The starting design is a nanobody set against a dinitrogenase iron-molybdenum cofactor biosynthesis protein from Bacteroidota, on a site made mostly of loops and helix ends. The structures here are modelled, so read every effect on binding as a prediction and none as a measurement.

Target: MIAITSTGNTLLAGIDKYFARCSYFLLFNETDGSHIFIENNCRTAKENAGLLAVDMLLKKGVRKVISGEFGMKVKSVLDEKKIQMILISDINKTINDIITLLKGK

Starting nanobody: QVQLVESGGGLVQAGGSLRLSCAASRSISIFPRIGWYRQAPGKQRELVADITRDGRTYYADSVKGRFTIARDNAKNTAYLQMNSLKPEDTAVYYCNADIDYDGSDTLWGQGTQVTVSS

A model of the two together, with the target as the first chain:
């Protein structure tokens, strides 16, 4: 399962630069190529939003995370839990562009 | 040390408007996110609105269509325009800003009272 930060809940949305408080995650299933958007319920946390998001994604079986940026504490926890981080800083890429690349591997 | 400085609170009649502002006490890096929480007596503090560095906004359902958040990155300042105020909007409004992209370290203002009379 791959989580991708998203600014919206459609494939035309862009990658969200802010992992911890992104609006949505796209959960992409590498096995069957399916996907689902979920709201980031951790977005409204007063503190530790990024660590809460990591815990939530782990419970959903996420092993790879794609985001526009990662904070230092989030990076450390993802490394500790052996979750791969992929940084995509091109603001012009859509979620559809990213999943198309993932399917062509 | 950096502090958040809030202004614009006060007493207003229902249907009125207020504009809150929040700025850093000195020049620092542009906040990844800045916004407002509010807390009414006997209730939990709730997120009202925030805005990211790149301009994406969030609004609680209870304020959508009435409140507008904006920021000026050159001044590292955020503004909350509150229109069509209701007595239910009565609360202490706290400015809050992320200082990193983890959302782990944040700054809080001292809070400003907004009171909406019927």

Numbering runs sequentially along each chain, without an antibody scheme. In the binder's CDR3 loop, Asp102 and Gly103 hydrogen-bond to the target backbone, while Asp98 and Asp105 form salt bridges with target Arg21 and Lys73. In CDR2, Asp50 pairs with target Arg43 and Arg56 with target Asp16. CDR1 lies against target Tyr18 and Arg21, and the framework meets target Thr44 and Lys46.

Each candidate is built from and compared with the reference, the best design so far. Its mutations carry forward only if it becomes the new reference.

What does Y101R+S104D do to the starting design?

Prediction: The modelled interaction gets stronger, and this candidate becomes the reference. Binder Tyr101 rested against target Tyr18 and Glu69, whereas arginine forms a salt bridge with Glu69. Binder Ser104 made little contact, but aspartate hydrogen-bonds to the backbone of target Gly50 and Leu51. These lie at the start of a helix, where exposed NH groups generally suit a negative charge. Either mutation could supply the gain.

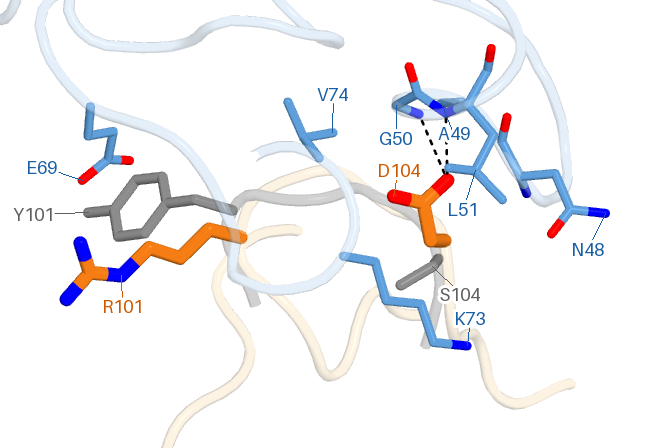
Y101R+S104D, with old side chains gray, new ones orange and target residues, including Gly50, Leu51 and Glu69, blue. These views use one predicted model apiece and draw its polar contacts as dashes; a bond that most other predictions lack is treated as absent in the text.

How does D50N+D54S compare?

Prediction: It is predicted to weaken binding. Binder Asn50 loses the salt bridge to target Arg43, and Ser54 gives up the aspartate's bonds to target Lys17 and Tyr18. This basic patch probably prefers acidic partners.

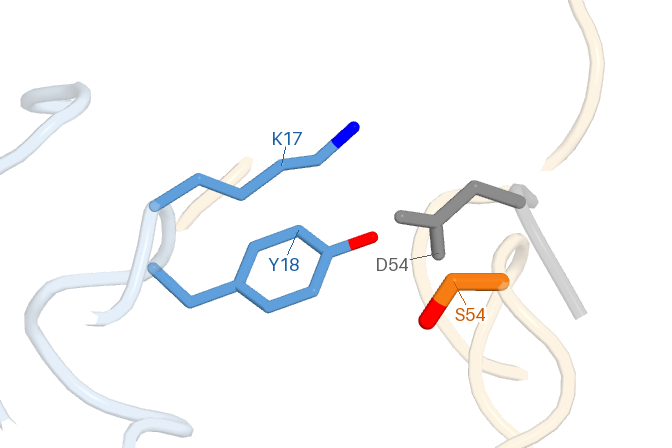
D54S beside target Lys17 and Tyr18.

What follows from D98K+D102E?

Prediction: The pair is predicted to be very harmful, leaving no reliable placement for the binder. Lysine puts a positive charge where binder Asp98 paired with target Arg21. Glutamate keeps the charge of binder Asp102 but may be too long to repeat its hydrogen bonds to the backbone of target Ala20 and Gly71.

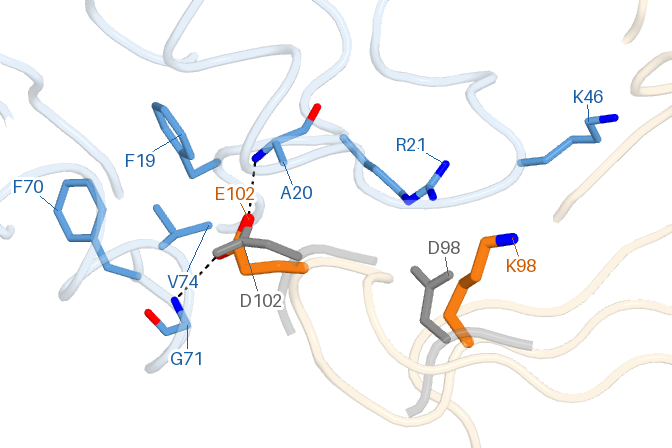
D98K+D102E near target Ala20, Arg21 and Gly71.

How does D102I+T106K fare?

Prediction: The modelled interaction gets much weaker, and the binding geometry is uncertain. Isoleucine cannot make the side-chain hydrogen bonds of binder Asp102, and lysine may disrupt the bond from binder Thr106 to the backbone of target Lys46.

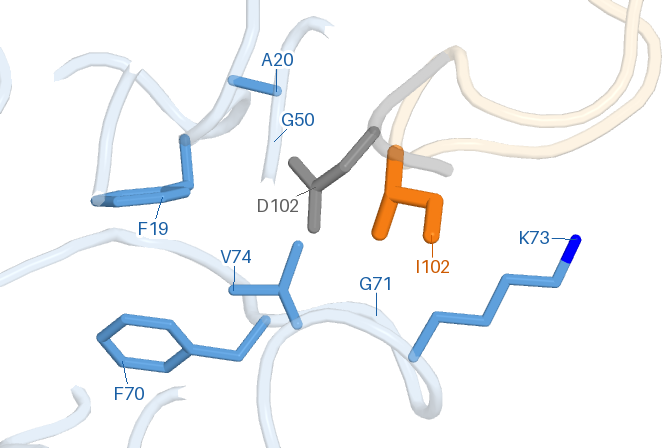
D102I among target Phe19, Ala20, Gly71 and Val74.

What is the effect of R33G+D54E?

Prediction: It is predicted to weaken binding greatly, with no trustworthy complex to inspect. Binder Arg33 sat near the like charges of target Arg21 and Arg43 but also leaned against Arg21. Glycine removes that support and may loosen CDR1, while the longer binder Glu54 may fit target Lys17 and Tyr18 poorly.

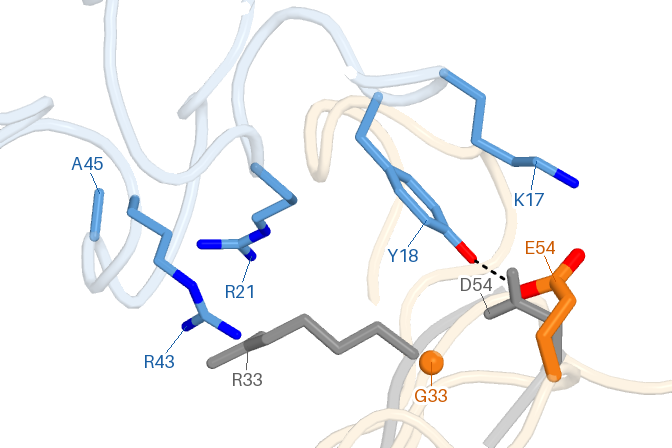
R33G+D54E with target Lys17, Tyr18, Arg21 and Arg43.

What about R33Y+Y58E?

Prediction: This candidate is predicted to be harmful. Binder Tyr33 keeps contact with target Arg21 without the like charge, and Glu58 adds a salt bridge to target Arg43. Both look favorable, but position 58 loses target Thr44, and binder Tyr37 loses target Ala45 and Lys46, which may cost more.

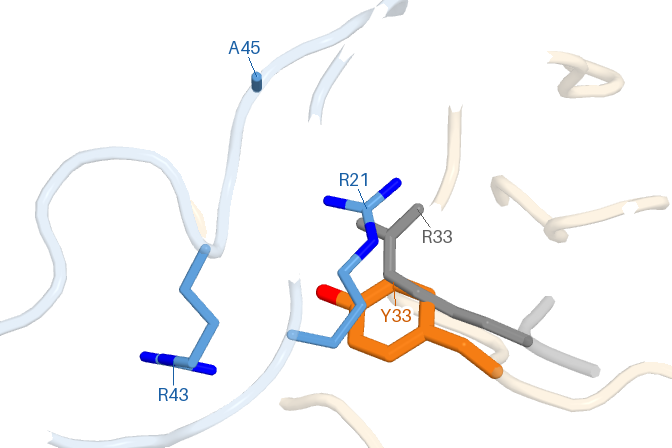
R33Y beside target Arg21, Arg43 and Ala45.

Which way does R33Q+D104Q move the interaction?

Prediction: The modelled interaction gets weaker. Binder Gln33 gains hydrogen bonds to target Arg43, and Gln104 keeps those to target Gly50 and Leu51, so their contacts offer no clear explanation. The missing charge at the helix start may matter, as may binder Asp102 shifting away from target Phe19 and Ala20.

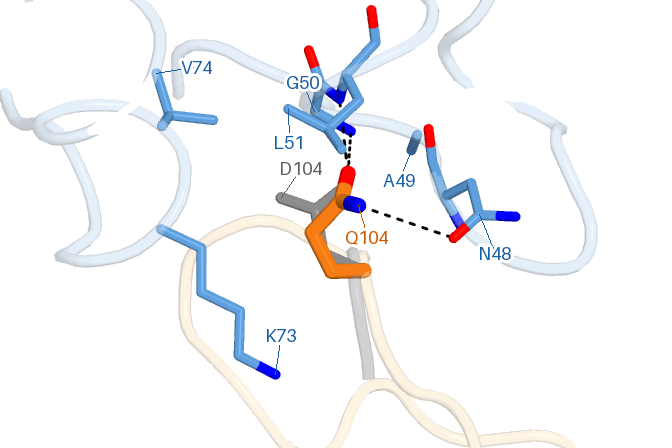
D104Q with target Asn48, Gly50, Leu51 and Lys73.

What happens with T52I+R56P?

Prediction: The pair is predicted to strengthen binding and is kept in the new reference. Binder Thr52 touched target Tyr18, and the more hydrophobic isoleucine reaches Arg21 as well. Binder Pro56 forfeits the salt bridge to target Asp16. Meanwhile, binder Pro32 gains contact with target Tyr18, and Arg33 hydrogen-bonds to the backbone of target Thr44. A closer fit plausibly outweighs the lost charge pair, though neither mutation is tested alone.

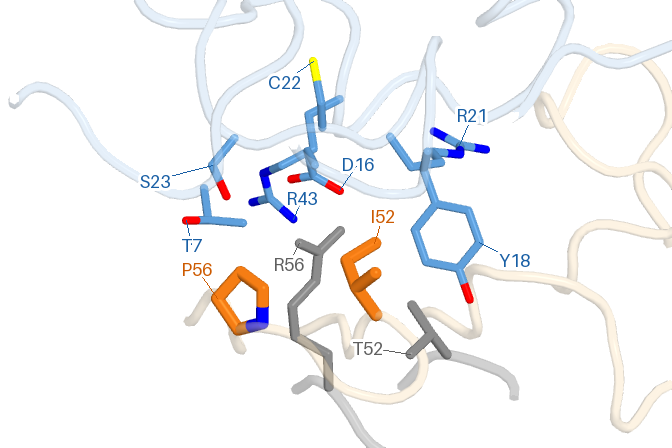
T52I+R56P near target Asp16, Tyr18, Arg21 and Ser23.

How does the interface respond to D104L+D105E?

Prediction: The modelled interaction gets weaker. Binder Glu105 preserves the salt bridge to target Lys73. Binder Leu104 still lies against target Gly50 and Leu51 but cannot make the aspartate's side-chain hydrogen bonds, the likelier source of the loss.

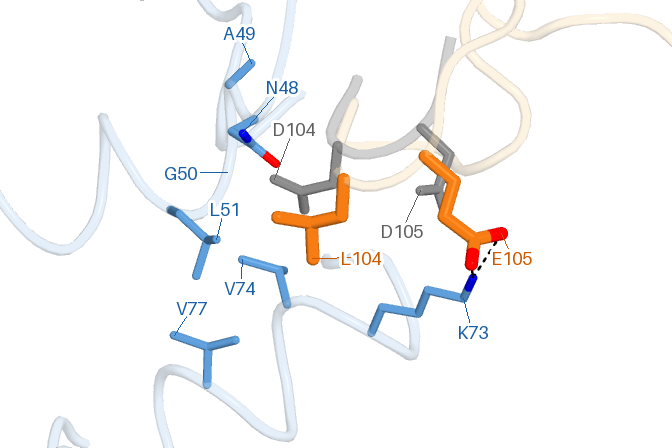
D104L+D105E beside target Gly50, Leu51 and Lys73.

What does R53S+R101G do?

Prediction: It is predicted to be very harmful. Binder Ser53 gains a hydrogen bond to target Tyr18, which the arginine only grazed. However, binder Gly101 loses the salt bridge to target Glu69 and may make CDR3 more flexible.

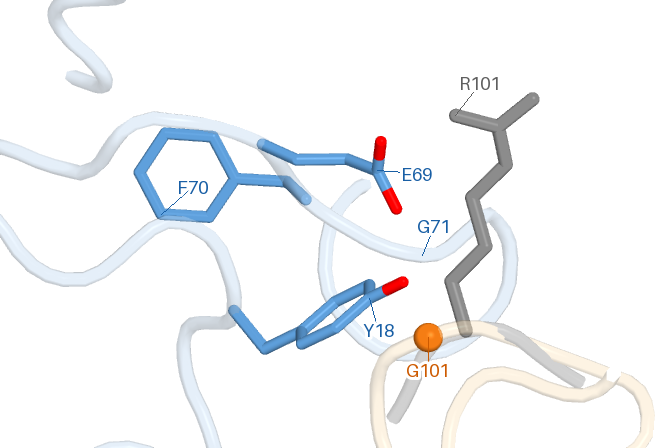
R101G near target Tyr18 and Glu69.

Where does I52K+D102L lead?

Prediction: The modelled interaction gets far weaker, and the binder has no dependable position. Lysine brings a positive charge to where binder Ile52 met target Arg21. Leucine resembles binder Asp102 in shape but lacks the oxygens that bonded to the target backbone. Either could be responsible.

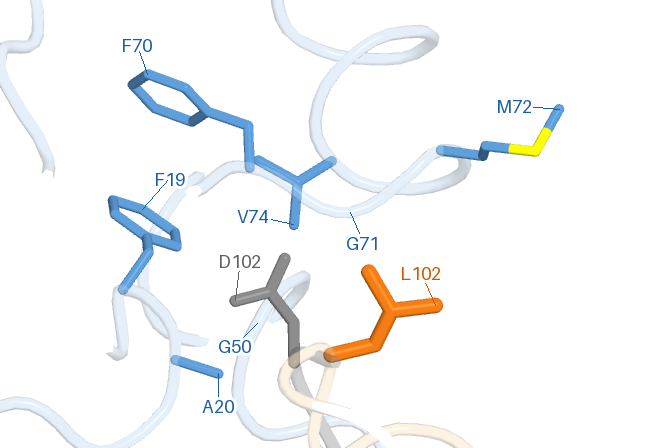
D102L among target Phe19, Ala20, Gly71 and Val74.

How does R53M+D104H compare with the reference?

Prediction: It is predicted to weaken binding sharply, and the nanobody sits differently. Binder Arg53 had little contact to lose, but Asp104 was bonded to target Asn48, Gly50 and Leu51. Histidine merely brushes target Met72, suggesting that its ring is a poor substitute at the helix start.

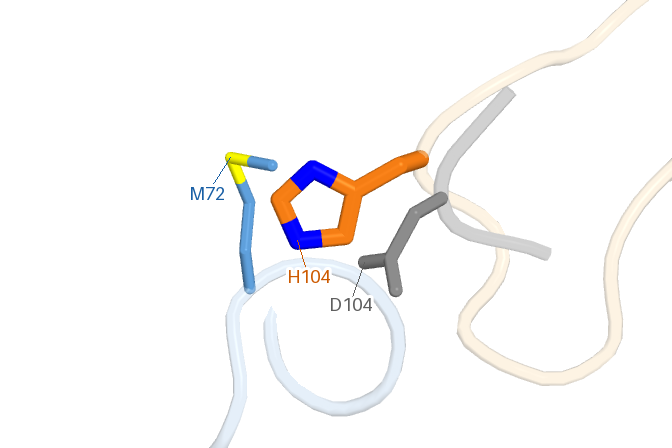
D104H near target Met72, with the old binder laid onto the new pose.

What would you expect of R33T+D104K?

Prediction: The pair is predicted to be very harmful, and no convincing complex emerges. Threonine is probably too short to repeat the bonds from binder Arg33 to the backbone of target Thr44 and Ala45. Binder Lys104 reverses the charge beside the target's helix start and Lys73, both likely to repel it.

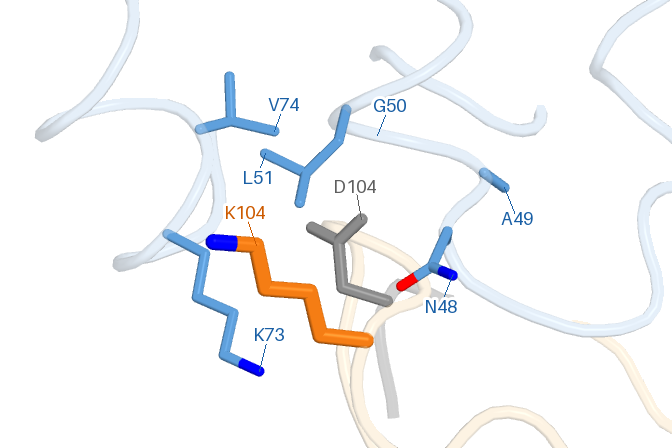
D104K laid onto the earlier design's pose, near target Gly50, Leu51 and Lys73.

What comes of R53V+Y58W?

Prediction: The modelled interaction gets weaker. Binder position 53 stays peripheral, while Trp58 settles against target Arg43 and Thr44 more fully than tyrosine did. Binder Arg33 loses target Thr44 and Pro32 loses target Tyr18, but other contacts form, so the cause is unclear.

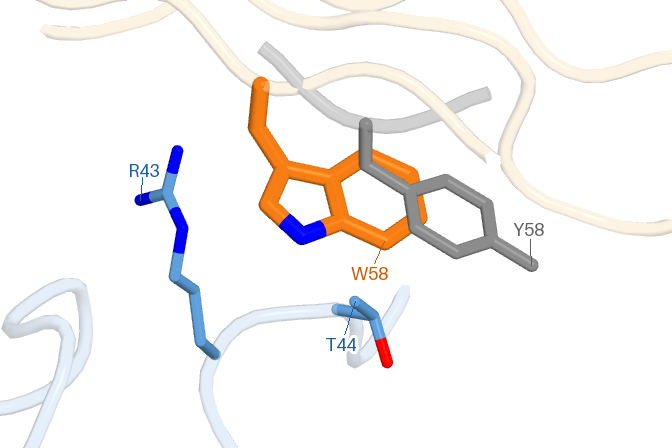
Y58W beside target Arg43 and Thr44.

How does D102S+D104F turn out?

Prediction: It is predicted to weaken binding greatly. Binder Ser102 loses the bonds to target Ala20, Gly50 and Gly71. Binder Phe104 reaches target Val74 and Val77 but drops the bonds to Gly50 and Leu51. Added hydrophobic contact apparently cannot replace this polar network.

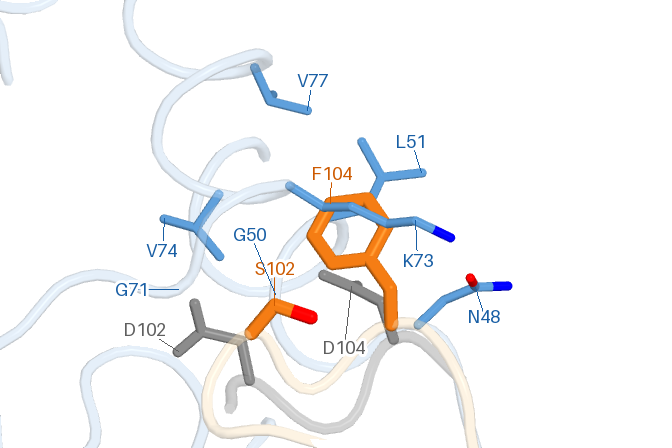
D102S+D104F with target Gly50, Leu51, Gly71, Val74 and Val77.

What is the result of D98W+T106K?

Prediction: The modelled interaction gets much weaker, with the binder's placement unresolved. Bulky, neutral tryptophan cannot supply the salt bridge from binder Asp98 to target Arg21. Lysine replaces binder Thr106 next to target Lys46, where like charges may clash.

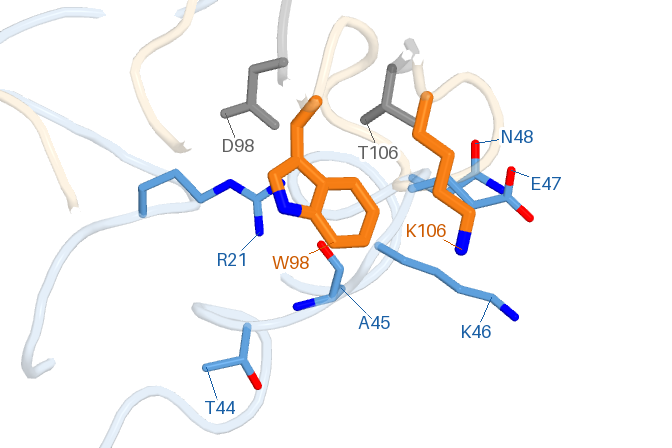
D98W+T106K laid onto the earlier design's pose, near target Arg21, Lys46 and Glu47.

And R53T+R101M?

Prediction: This candidate is predicted to be very harmful. Binder position 53 loses only a marginal contact. Binder Met101 reaches target Tyr18 and Glu69 but makes no salt bridge, suggesting that a long side chain needs the positive charge to serve well here.

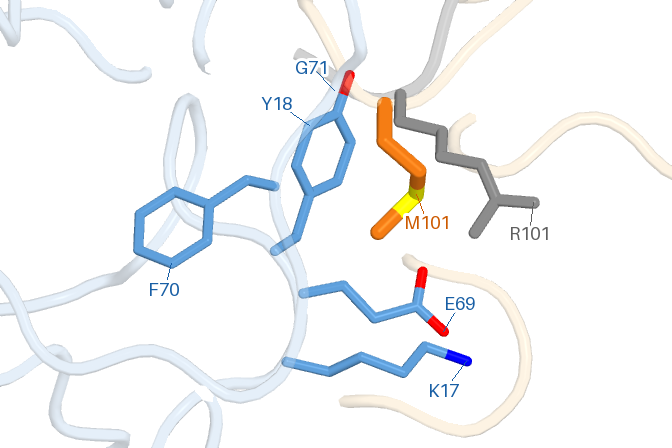
R101M beside target Tyr18 and Glu69.

What does N96T+D104E do?

Prediction: It is predicted to weaken binding severely. Binder Asn96 only skimmed target Lys46, and threonine makes no lasting contact. Binder Glu104 retains the charge yet loses the hydrogen bonds to target Asn48, Gly50 and Leu51, probably because the extra methylene misplaces its carboxylate.

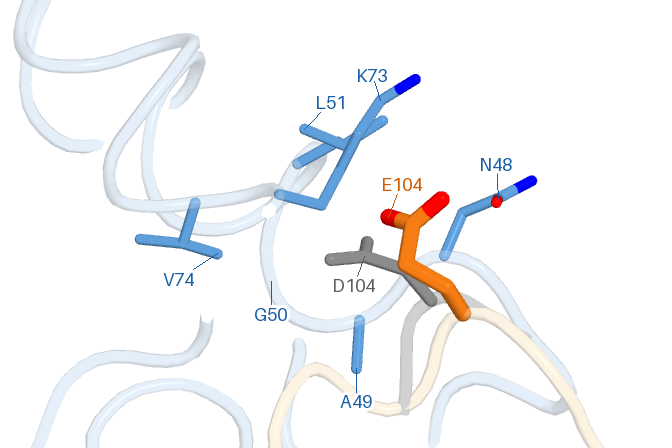
D104E with target Asn48, Gly50, Leu51 and Lys73.

The best design overall carries T52I+R56P+Y101R+S104D. Its modelled interaction is much stronger than that of the starting design, and its interface is predicted with moderate confidence.

Final nanobody: QVQLVESGGGLVQAGGSLRLSCAASRSISIFPRIGWYRQAPGKQRELVADIIRDGPTYYADSVKGRFTIARDNAKNTAYLQMNSLKPEDTAVYYCNADIDRDGDDTLWGQGTQVTVSS

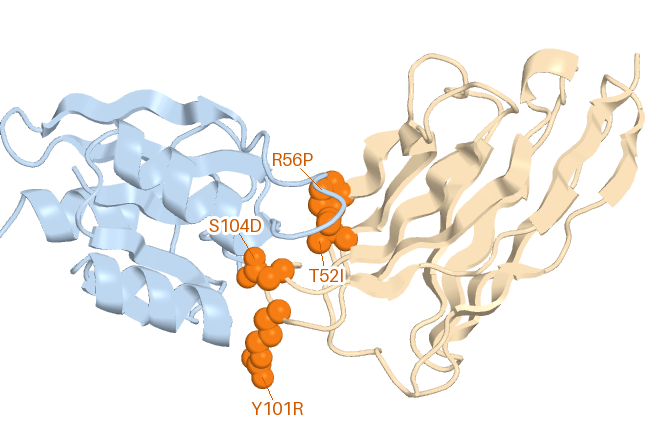
The final complex, with the target pale blue, the binder pale orange and the side chains that differ from the start as orange spheres.

Against this target, the predictions favor a CDR3 that grips exposed backbone with short acidic side chains. Binder Asp102 engages target Ala20 and Gly71, and Asp104 meets the target's helix start at Gly50 and Leu51, with binder Gly103 adding backbone bonds between them. Both length and charge appear to matter: every candidate replacing either aspartate is predicted to bind more weakly, even with glutamate.

Around that core, the predictions favor complementary charges: binder Arg101 opposite target Glu69, and acidic binder residues at 98, 50 and 105 opposite target Arg21, Arg43 and Lys73. They also favor hydrophobic binder Ile52 against target Tyr18 and Arg21, together with Pro56 in the same loop, and keeping binder Arg33 and Thr106 to hydrogen-bond with the target's Thr44 to Lys46 loop.

The changes to avoid are lysines facing the target's basic residues, removal of the charge at binder position 101, and greasy or bulky side chains in place of the CDR3 aspartates. Because the mutations all come in pairs, these preferences for single positions remain inferences.